# Reviewing a minibinder against NAD(+) diphosphatase

A tryptophan in a target strand, beside a proline and a phenylalanine, is the landmark of this site on NAD(+) diphosphatase from Enterobacterales. The sequence shown may be one domain of the enzyme, and the minibinder has 81 residues. All structures and binding outcomes here are computed, not measured.

Target: MTWDRCARCWIRNPGLFQLAGRGIQLAEFYRSHKFCGYCGHPMHASKSEWAMLCSHCRERYYPQIAPCIIVAIRRDDAILLAQHTRHRNGVHTVLAGFVEVGETLEQAVAREVMEESGIRVKNLRYVTSQPWPFPQSLMTAFMADYADGEIVVDKKSY

Starting binder: RDRGVPAAYVSFVDENGRPVEVDPRSSSKLRWVRLRYPEFKRITVRPAPDGSPDAPAARLILYRLMKALAAEIGGIEVEEQ

Computed backbone of the complex, before any changes:
Amino acid sequence: MTWDRCARCWIRNPGLFQLAGRGIQLAEFYRSHKFCGYCGHPMHASKSEWAMLCSHCRERYYPQIAPCIIVAIRRDDAILLAQHTRHRNGVHTVLAGFVEVGETLEQAVAREVMEESGIRVKNLRYVTSQPWPFPQSLMTAFMADYADGEIVVDKKSY
Amino acid sequence: RDRGVPAAYVSFVDENGRPVEVDPRSSSKLRWVRLRYPEFKRITVRPAPDGSPDAPAARLILYRLMKALAAEIGGIEVEEQ
């Protein structure tokens, strides 16, 4: 079965998609946490929760989730869209990025938007979230309003 | 950043379901696109064609985001494909 065919099945079955994604993330967690990061000794799986345990230094490790944001920015009846290359129909999407250490989700939205576009936003509002097992993220979706600034043209695009 | 770009995209279509070019003369990476432009009938959300394993999830969250946008603005239909 090709990945394309598998992915189409998962879209039609949201519960199955989420379950399969959970399994993938847990398998990778156990595979990558065989030895303790503090003392280097082998670890073993907890019998009572999703955790890897070191009996030598008593550290406990839990599956980690990397939060990400995706944001649609409104200005009246317009939306800010990104375009990668020129095509007959064009390919457009919205801005997204990882949450950095020490940030709230809202701070990550504002930072990503400023870094990518030079624009400030306001009135951030949560829309939804989506587990993102590629490999261990949580995508959080926001709507925001344009506040001020001009789009800064990215020279790398030339 | 490219790592933050979802593996899904939006298309704008007319009343016959045909793609409408968005500002065909612009080479800008980022642009404001008006959603009540006379030729636009609805927004179609599709997975990226490159076969990325995260394309189905990207399509789903982008679709939900576009539905929320349409609810705020009004008069815009969003199609999931």

The binder's helix runs from the landmark, target W132, across the hydrophobic face around I70, A72 and V127, and reaches target R74 and R125 with E72. Its first strand pairs with target H92. Its second pairs with target I79 and L81, setting binder L30 and W32 against mostly nonpolar neighbours. Each round applies its swaps to the parent, meaning the best design so far.

## Round 1: R1E and A58F

Carrying R1E and A58F, the complex is predicted to be about as stable as the parent's. Binder position 1 has no lasting contact with either charge. In the helix, A58 rests on target W132, whereas phenylalanine reaches I70 and M139. Binder P53 and D54 also lose packing on target F134 and W132, so new contacts may simply offset old ones. The parent stays.

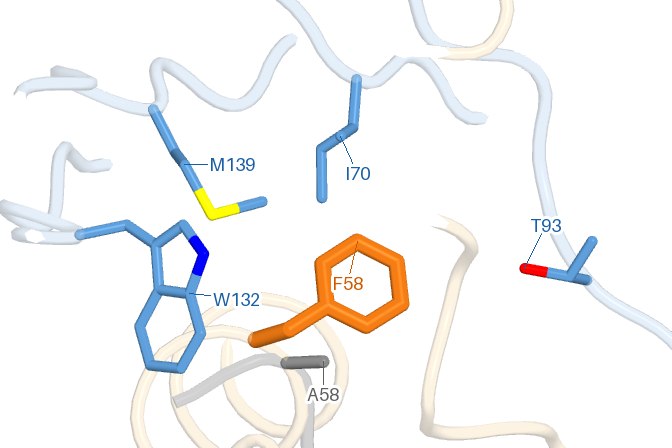
A58F near target I70, W132 and M139, with the old side chain gray, the new one orange and target residues blue. Dashes in these pictures mark polar contacts in a single prediction; some don't hold up in repeat predictions, and the text doesn't count them.

## Round 2: P6L and Y9I

The P6L and Y9I variant is likely on par with the parent in predicted binding. In the binder's opening loop, leucine exchanges proline's contact with target I70 for one with W132. In the first strand, isoleucine keeps tyrosine's contact with target V91, suggesting that the ring is dispensable here. Neither swap is kept.

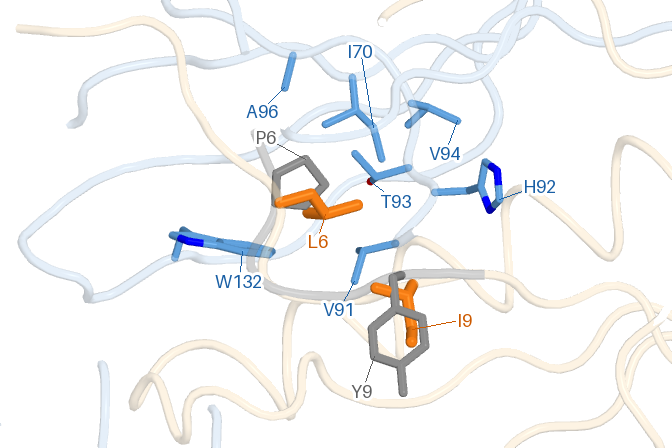
P6L and Y9I near target I70, V91 and W132.

## Round 3: L30W and L62F

The L30W and L62F mutant looks like a step backward in the model. Binder L30 sits among target L80, A82, S117 and I151. Tryptophan loses I151, spreads to L81, V94 and L95, and hydrogen-bonds to the E116 backbone. In the helix, F62 adds target I70 to leucine's V94 contact, while binder I61 and M66 lose target W132 and I79. The added bulk may unsettle the helix, though neither swap can be blamed alone. Both are dropped.

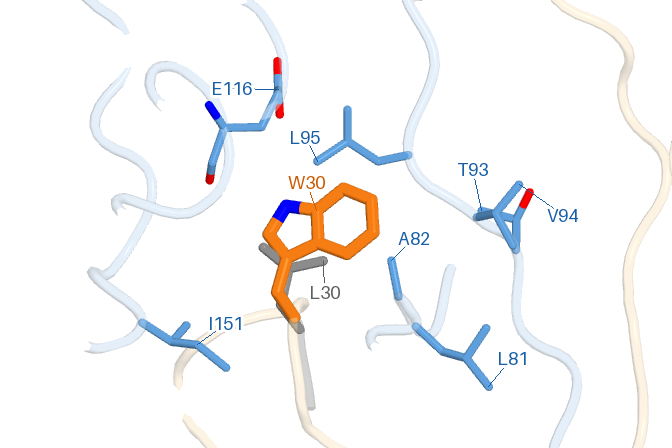
L30W among target L81, A82, L95, E116 and I151.

## Round 4: A8S and L65W

Altering the binder by A8S and L65W loosens its predicted grip. Serine preserves the first strand's backbone hydrogen bond to target T93. Binder L65, in mid-helix, packs on target I70, A72 and V127, and tryptophan extends this to V71, V94, A141 and F142. Meanwhile binder V10 and L30 lose target L81 and L80. The ring may be too large to fit without disturbing the strands, and the parent stands.

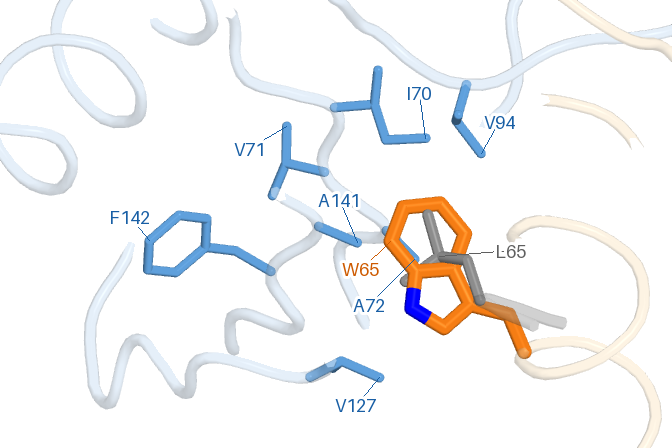
L65W against target I70, A72, V127 and F142.

## Round 5: A8L and E72R

With A8L and E72R introduced, binding is expected to weaken sharply. Leucine loses the backbone bond to target T93 and only grazes that region. Binder E72 forms salt bridges with target R74 and R125; arginine gives these up, packs on M143 and puts positive charge near R125. Either loss could matter, and both swaps are discarded.

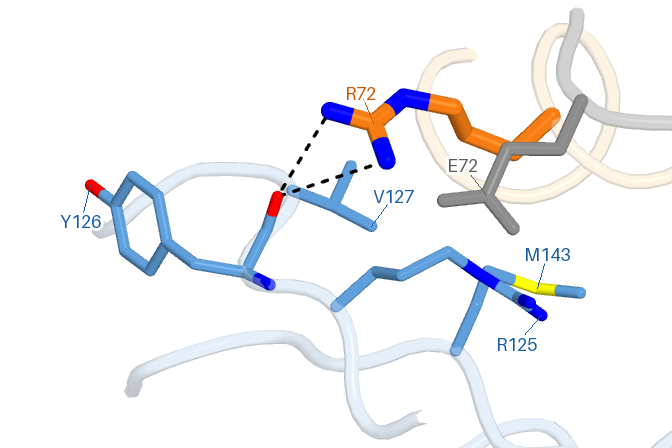
E72R near target R125, V127 and M143, with the old binder laid onto the new pose.

## Round 6: P19D and L65I

As for P19D and L65I, predicted binding is essentially unaffected. Binder P19, in a loop, only brushes target N89, and aspartate finds no stable partner. I65 keeps target I70 and A72 and trades V127 for A141. A hydrocarbon side chain of leucine's size seems acceptable here, but the parent stays.

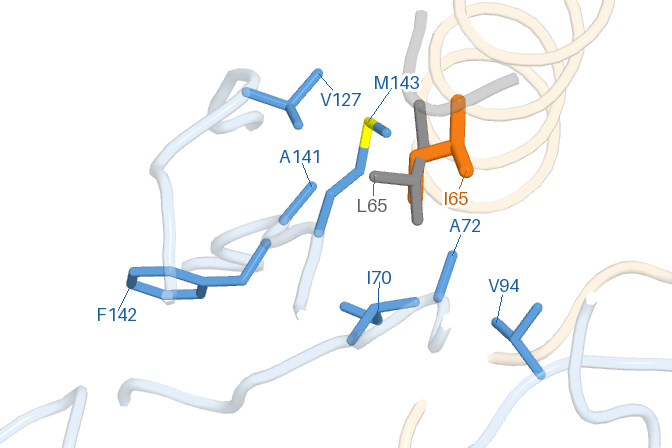
L65I among target I70, A72, V127 and A141.

## Round 7: P53H and E72R

Carrying P53H and E72R, the modelled complex appears less stable than the parent's. Just before the helix, histidine touches target W132 where proline touched F134. R72 packs on target V127 and M143 without the salt bridges, and the pose shifts. A second decline involving E72R points toward the lost charge pairing, although the swap is again accompanied. Neither is retained.

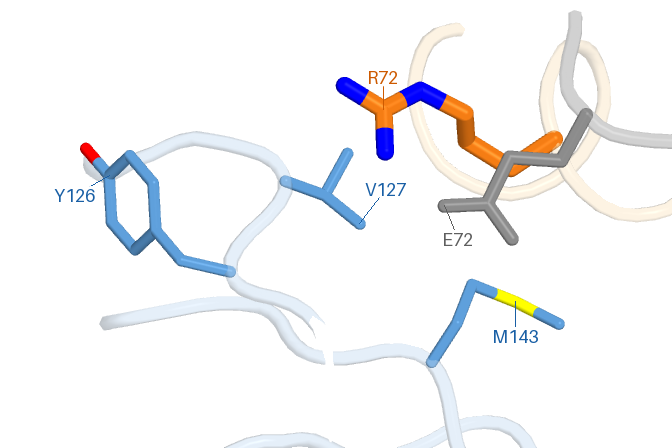
E72R beside target V127 and M143, with the old binder laid onto the new pose.

## Round 8: R36K and P56L

The R36K and P56L variant is computed to bind about as well as the parent. Either basic residue at binder loop position 36 just skims target D77. Early in the helix, leucine replaces proline's contact with target I11 by one with A7, on the same target helix. This looks like an even exchange of nonpolar contacts, and the parent remains.

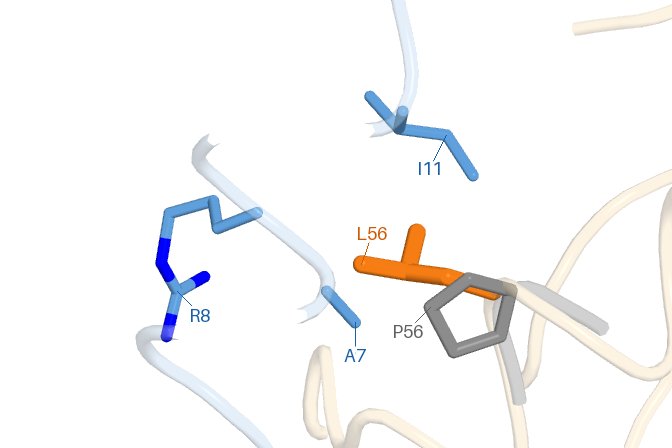
P56L beside target A7, R8 and I11.

## Round 9: G4F and L62R

The G4F and L62R mutant looks like a wash in the prediction. In the opening loop, glycine lightly touches target A96 and G97, and phenylalanine does little more at F98. R62 packs on target I70 instead of V94. Arginine's long aliphatic stem may stand in for leucine while its charge stays clear. Neither swap goes forward.

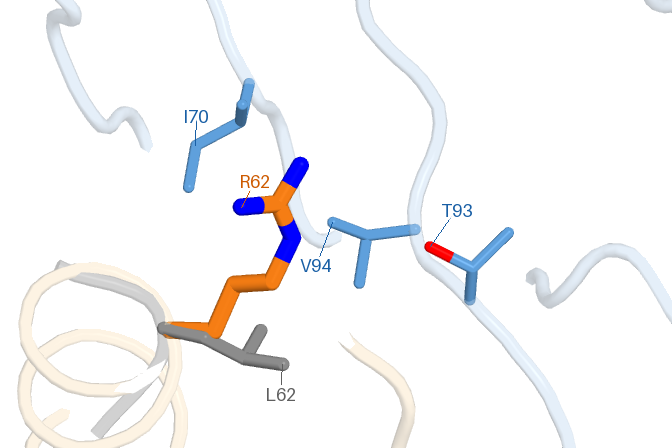
L62R near target I70, T93 and V94.

## Round 10: L65I and E72Y

The binder is altered by L65I and E72Y, and its modelled hold slackens. Isoleucine now packs only on target A141, losing I70, A72 and V127. Tyrosine lies against target R74 but cannot form glutamate's salt bridges. Since L65I was tolerated in round 6, E72Y is the likelier cause, perhaps also by changing how the helix sits. The parent is kept.

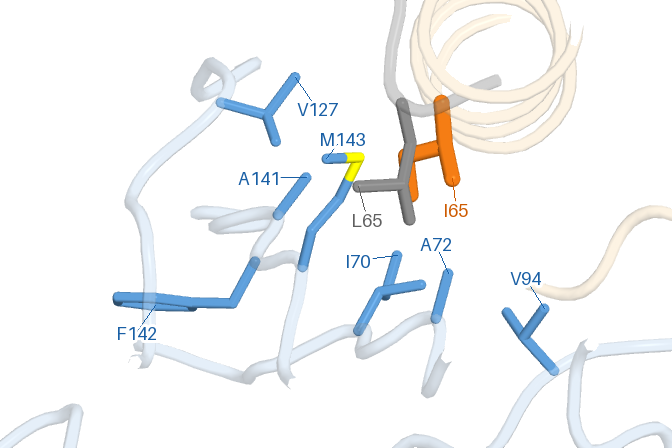
L65I near target I70, A72, V127 and A141.

## Round 11: P6K and L65K

If P6K and L65K are introduced, predicted binding falls steeply. K6 loses proline's contact with target I70 and gains no steady replacement. K65 leaves target I70 and A72, packing on V127 and M143, and the pose shifts. The cost of burying a charge on this hydrophobic face is a plausible reason, though P6K may contribute. Both are dropped.

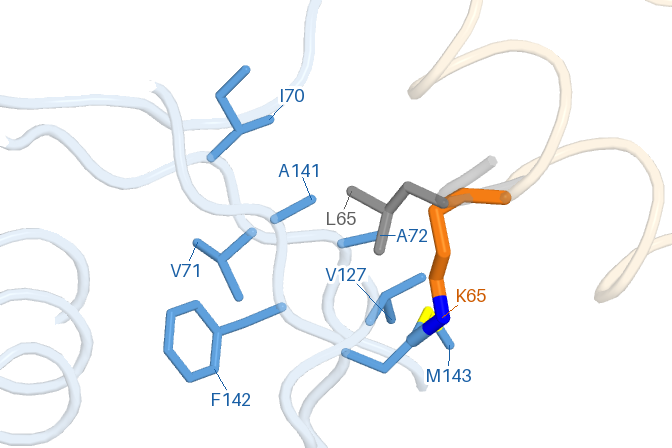
L65K near target I70, A72, V127 and M143.

## Round 12: R3P and P6E

With R3P and P6E, computed binding improves. Binder R3 has no lasting contact, whereas proline packs on target A96 and F98. E6 leaves target I70 to pack on H84, T85 and T93, with hydrogen bonds to H84 and T85. Binder V5 takes over I70, and R1 meets F98. The opening loop seems better seated, with nonpolar and polar groups each finding suitable partners, but the credit cannot be divided. This design becomes the parent.

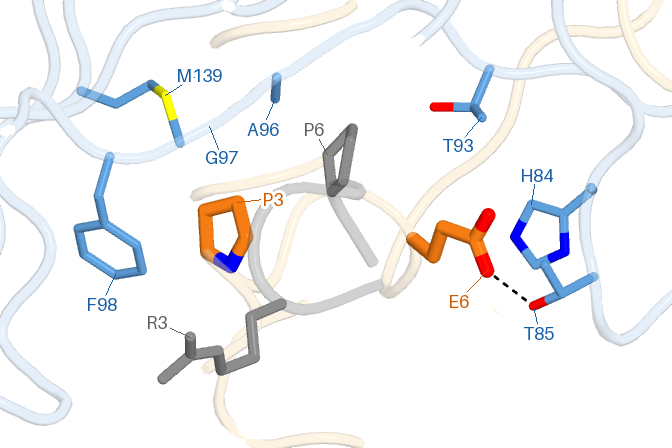
R3P and P6E near target H84, T85, A96 and F98, with the old binder laid onto the new pose.

## Round 13: P3Q and I73Y

Carrying P3Q and I73Y, the complex is predicted to be less stable than the new parent's. Glutamine keeps target F98 but exchanges A96 for M139. At the helix end, binder I73 packs on target D77; tyrosine adds hydrogen bonds to R74 and the backbones of D76 and A78. Binder D54 loses its hydrogen bond to target W132. Losing proline's rigidity may matter, and the extra bonds evidently do not rescue the pair. Neither swap is kept.

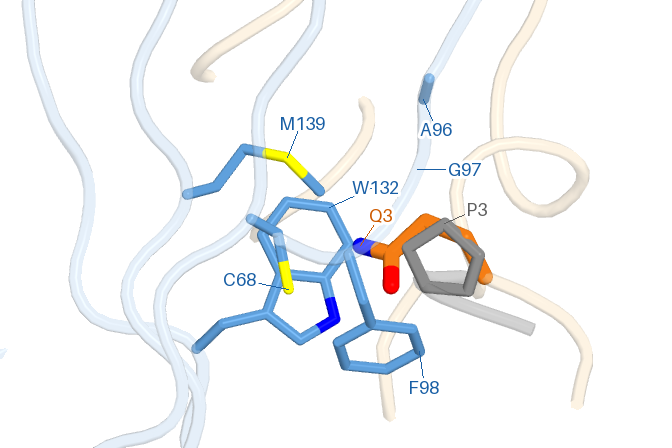
P3Q near target A96, F98 and M139.

## Round 14: E6T and D54E

The E6T and D54E variant is likely level with the parent in modelled binding. Threonine gives up all of glutamate's steady contacts. At the helix start, E54 packs on target F134 instead of hydrogen-bonding to W132, while binder A57 gains a backbone bond to target Q130. Either the lost contacts matter little or the gains compensate. The parent stays.

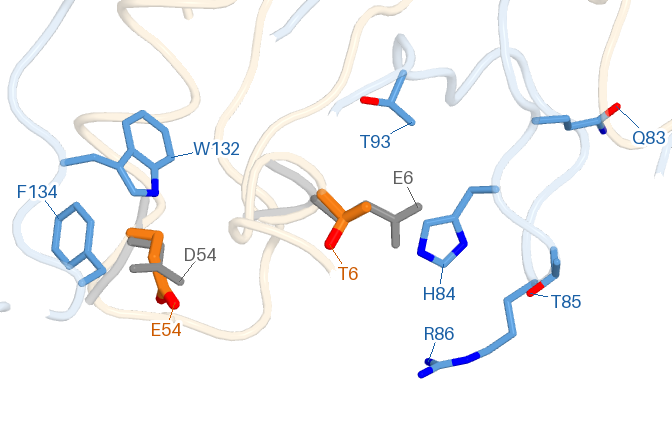
E6T and D54E near target H84, T85, W132 and F134.

## Round 15: A8E and L65V

The A8E and L65V mutant looks like a large step backward in the model. Binder A8 now only grazes target H84, and glutamate regains the backbone bond to T93. Valine keeps target I70 and A72 and adds A141. These contacts do not explain so large a drop. Valine's smaller size and poor helix propensity are possible causes, as are the new charge and binder E6 losing its bond to target H84. Both swaps are discarded.

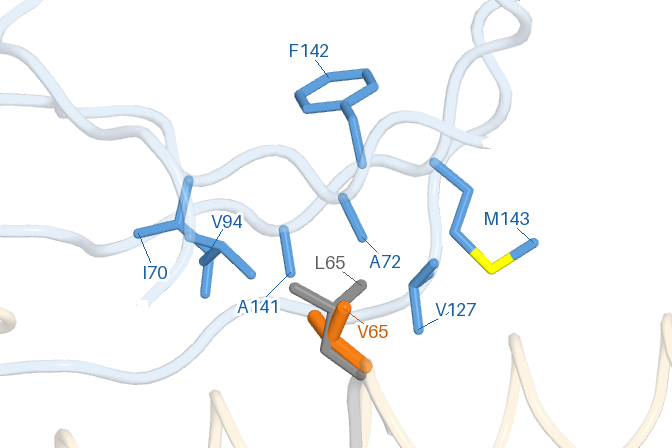
L65V among target I70, A72 and A141.

## Round 16: R1M and F12Y

Altering the binder by R1M and F12Y greatly loosens its predicted grip. Methionine packs on target F98 as arginine does, and in the first strand tyrosine keeps phenylalanine's contacts with target L81 and H92. The unchanged partners leave the result unexplained. A hydroxyl buried without a hydrogen bond could be costly, but that is conjecture. The parent stands.

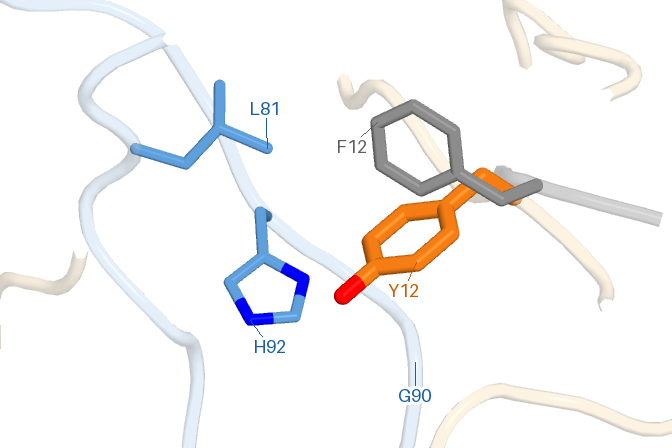
F12Y beside target L81, G90 and H92.

## Round 17: V10L and L65Q

If V10L and L65Q are introduced, binding is expected to weaken. L10 preserves the strand's backbone pairing with target H92. Q65 still touches target A72 but replaces packing on I70 with hydrogen bonds to the I70 and F142 backbones. Those bonds may not repay the cost of stripping water from an amide. V10L could share the blame, and neither is retained.

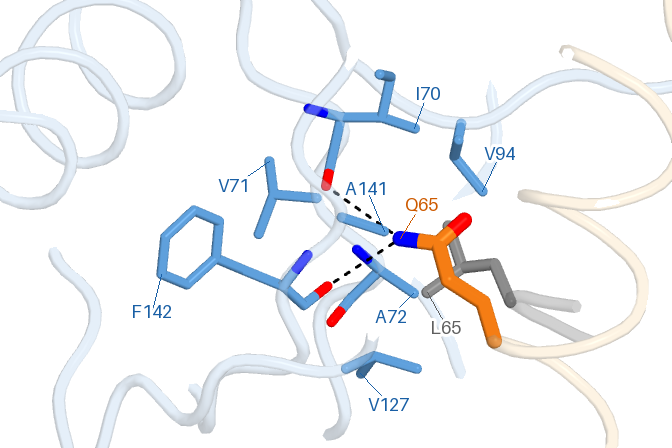
L65Q near target I70, A72 and F142.

## Round 18: A57Y and E80A

For A57Y and E80A, predicted binding improves on the parent. Binder A57, early in the helix, touches target F17 and W132. Tyrosine keeps both, adds P133 and F134, and makes a backbone hydrogen bond to Q130. Near the binder's C-terminus, E80 only brushes target I11, and alanine has no steady contact. Fitting a ring into this aromatic cluster is the natural explanation, though A57Y is never tested alone. Both swaps are kept.

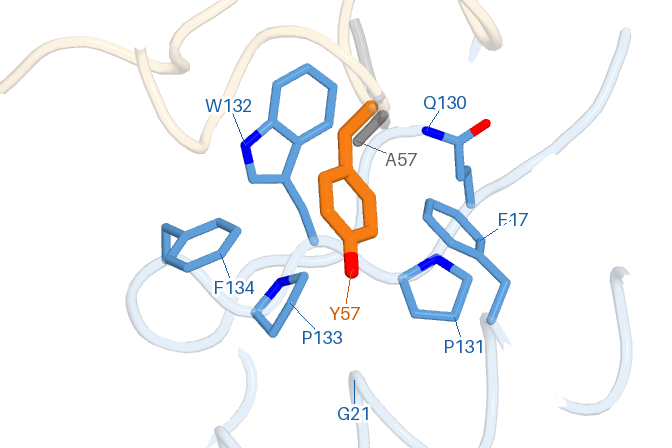
A57Y among target F17, Q130, W132, P133 and F134.

## The resulting design

The best design carries R3P, P6E, A57Y and E80A. It is predicted to bind better than the starting binder, with a confidently modelled interface.

Final binder: RDPGVEAAYVSFVDENGRPVEVDPRSSSKLRWVRLRYPEFKRITVRPAPDGSPDAPYARLILYRLMKALAAEIGGIEVEAQ

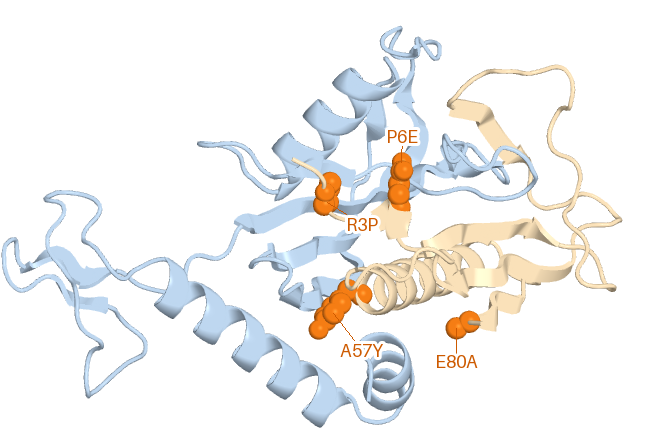
The final complex, with the target pale blue, the binder pale orange and side chains that differ from the start as orange spheres.

## What this target wants from a binder

The predictions favor a helix with an aromatic residue at binder position 57 against target F17, W132 and F134, aliphatic residues at 61 and 65 over the I70 face, and glutamate at 72 toward target R74 and R125. At 65, leucine is safest and isoleucine can be tolerated; designs with tryptophan, valine, lysine or glutamine there all fare worse. So does every design that removes E72.

Along the strands, the favored designs keep backbone pairing with target H92, I79 and L81, and retain binder F12, L30 and W32 for hydrophobic packing. Binder I61 and W32 are never varied, so their importance is inferred from contacts. In the opening loop, the predictions favor P3 on target A96 and F98 together with E6 near H84, though the need for E6 is less certain. Binder positions 19, 36, 56 and 58 appear tolerant of the swaps tried.

Since all swaps come in pairs, single-position preferences remain inferences. The predictions argue for avoiding polar or charged groups at 65 and positive charge at 72, and for caution with changes at 8, a hydroxyl at 12 and extra bulk at 30. Additional contacts alone do not reliably improve predicted binding.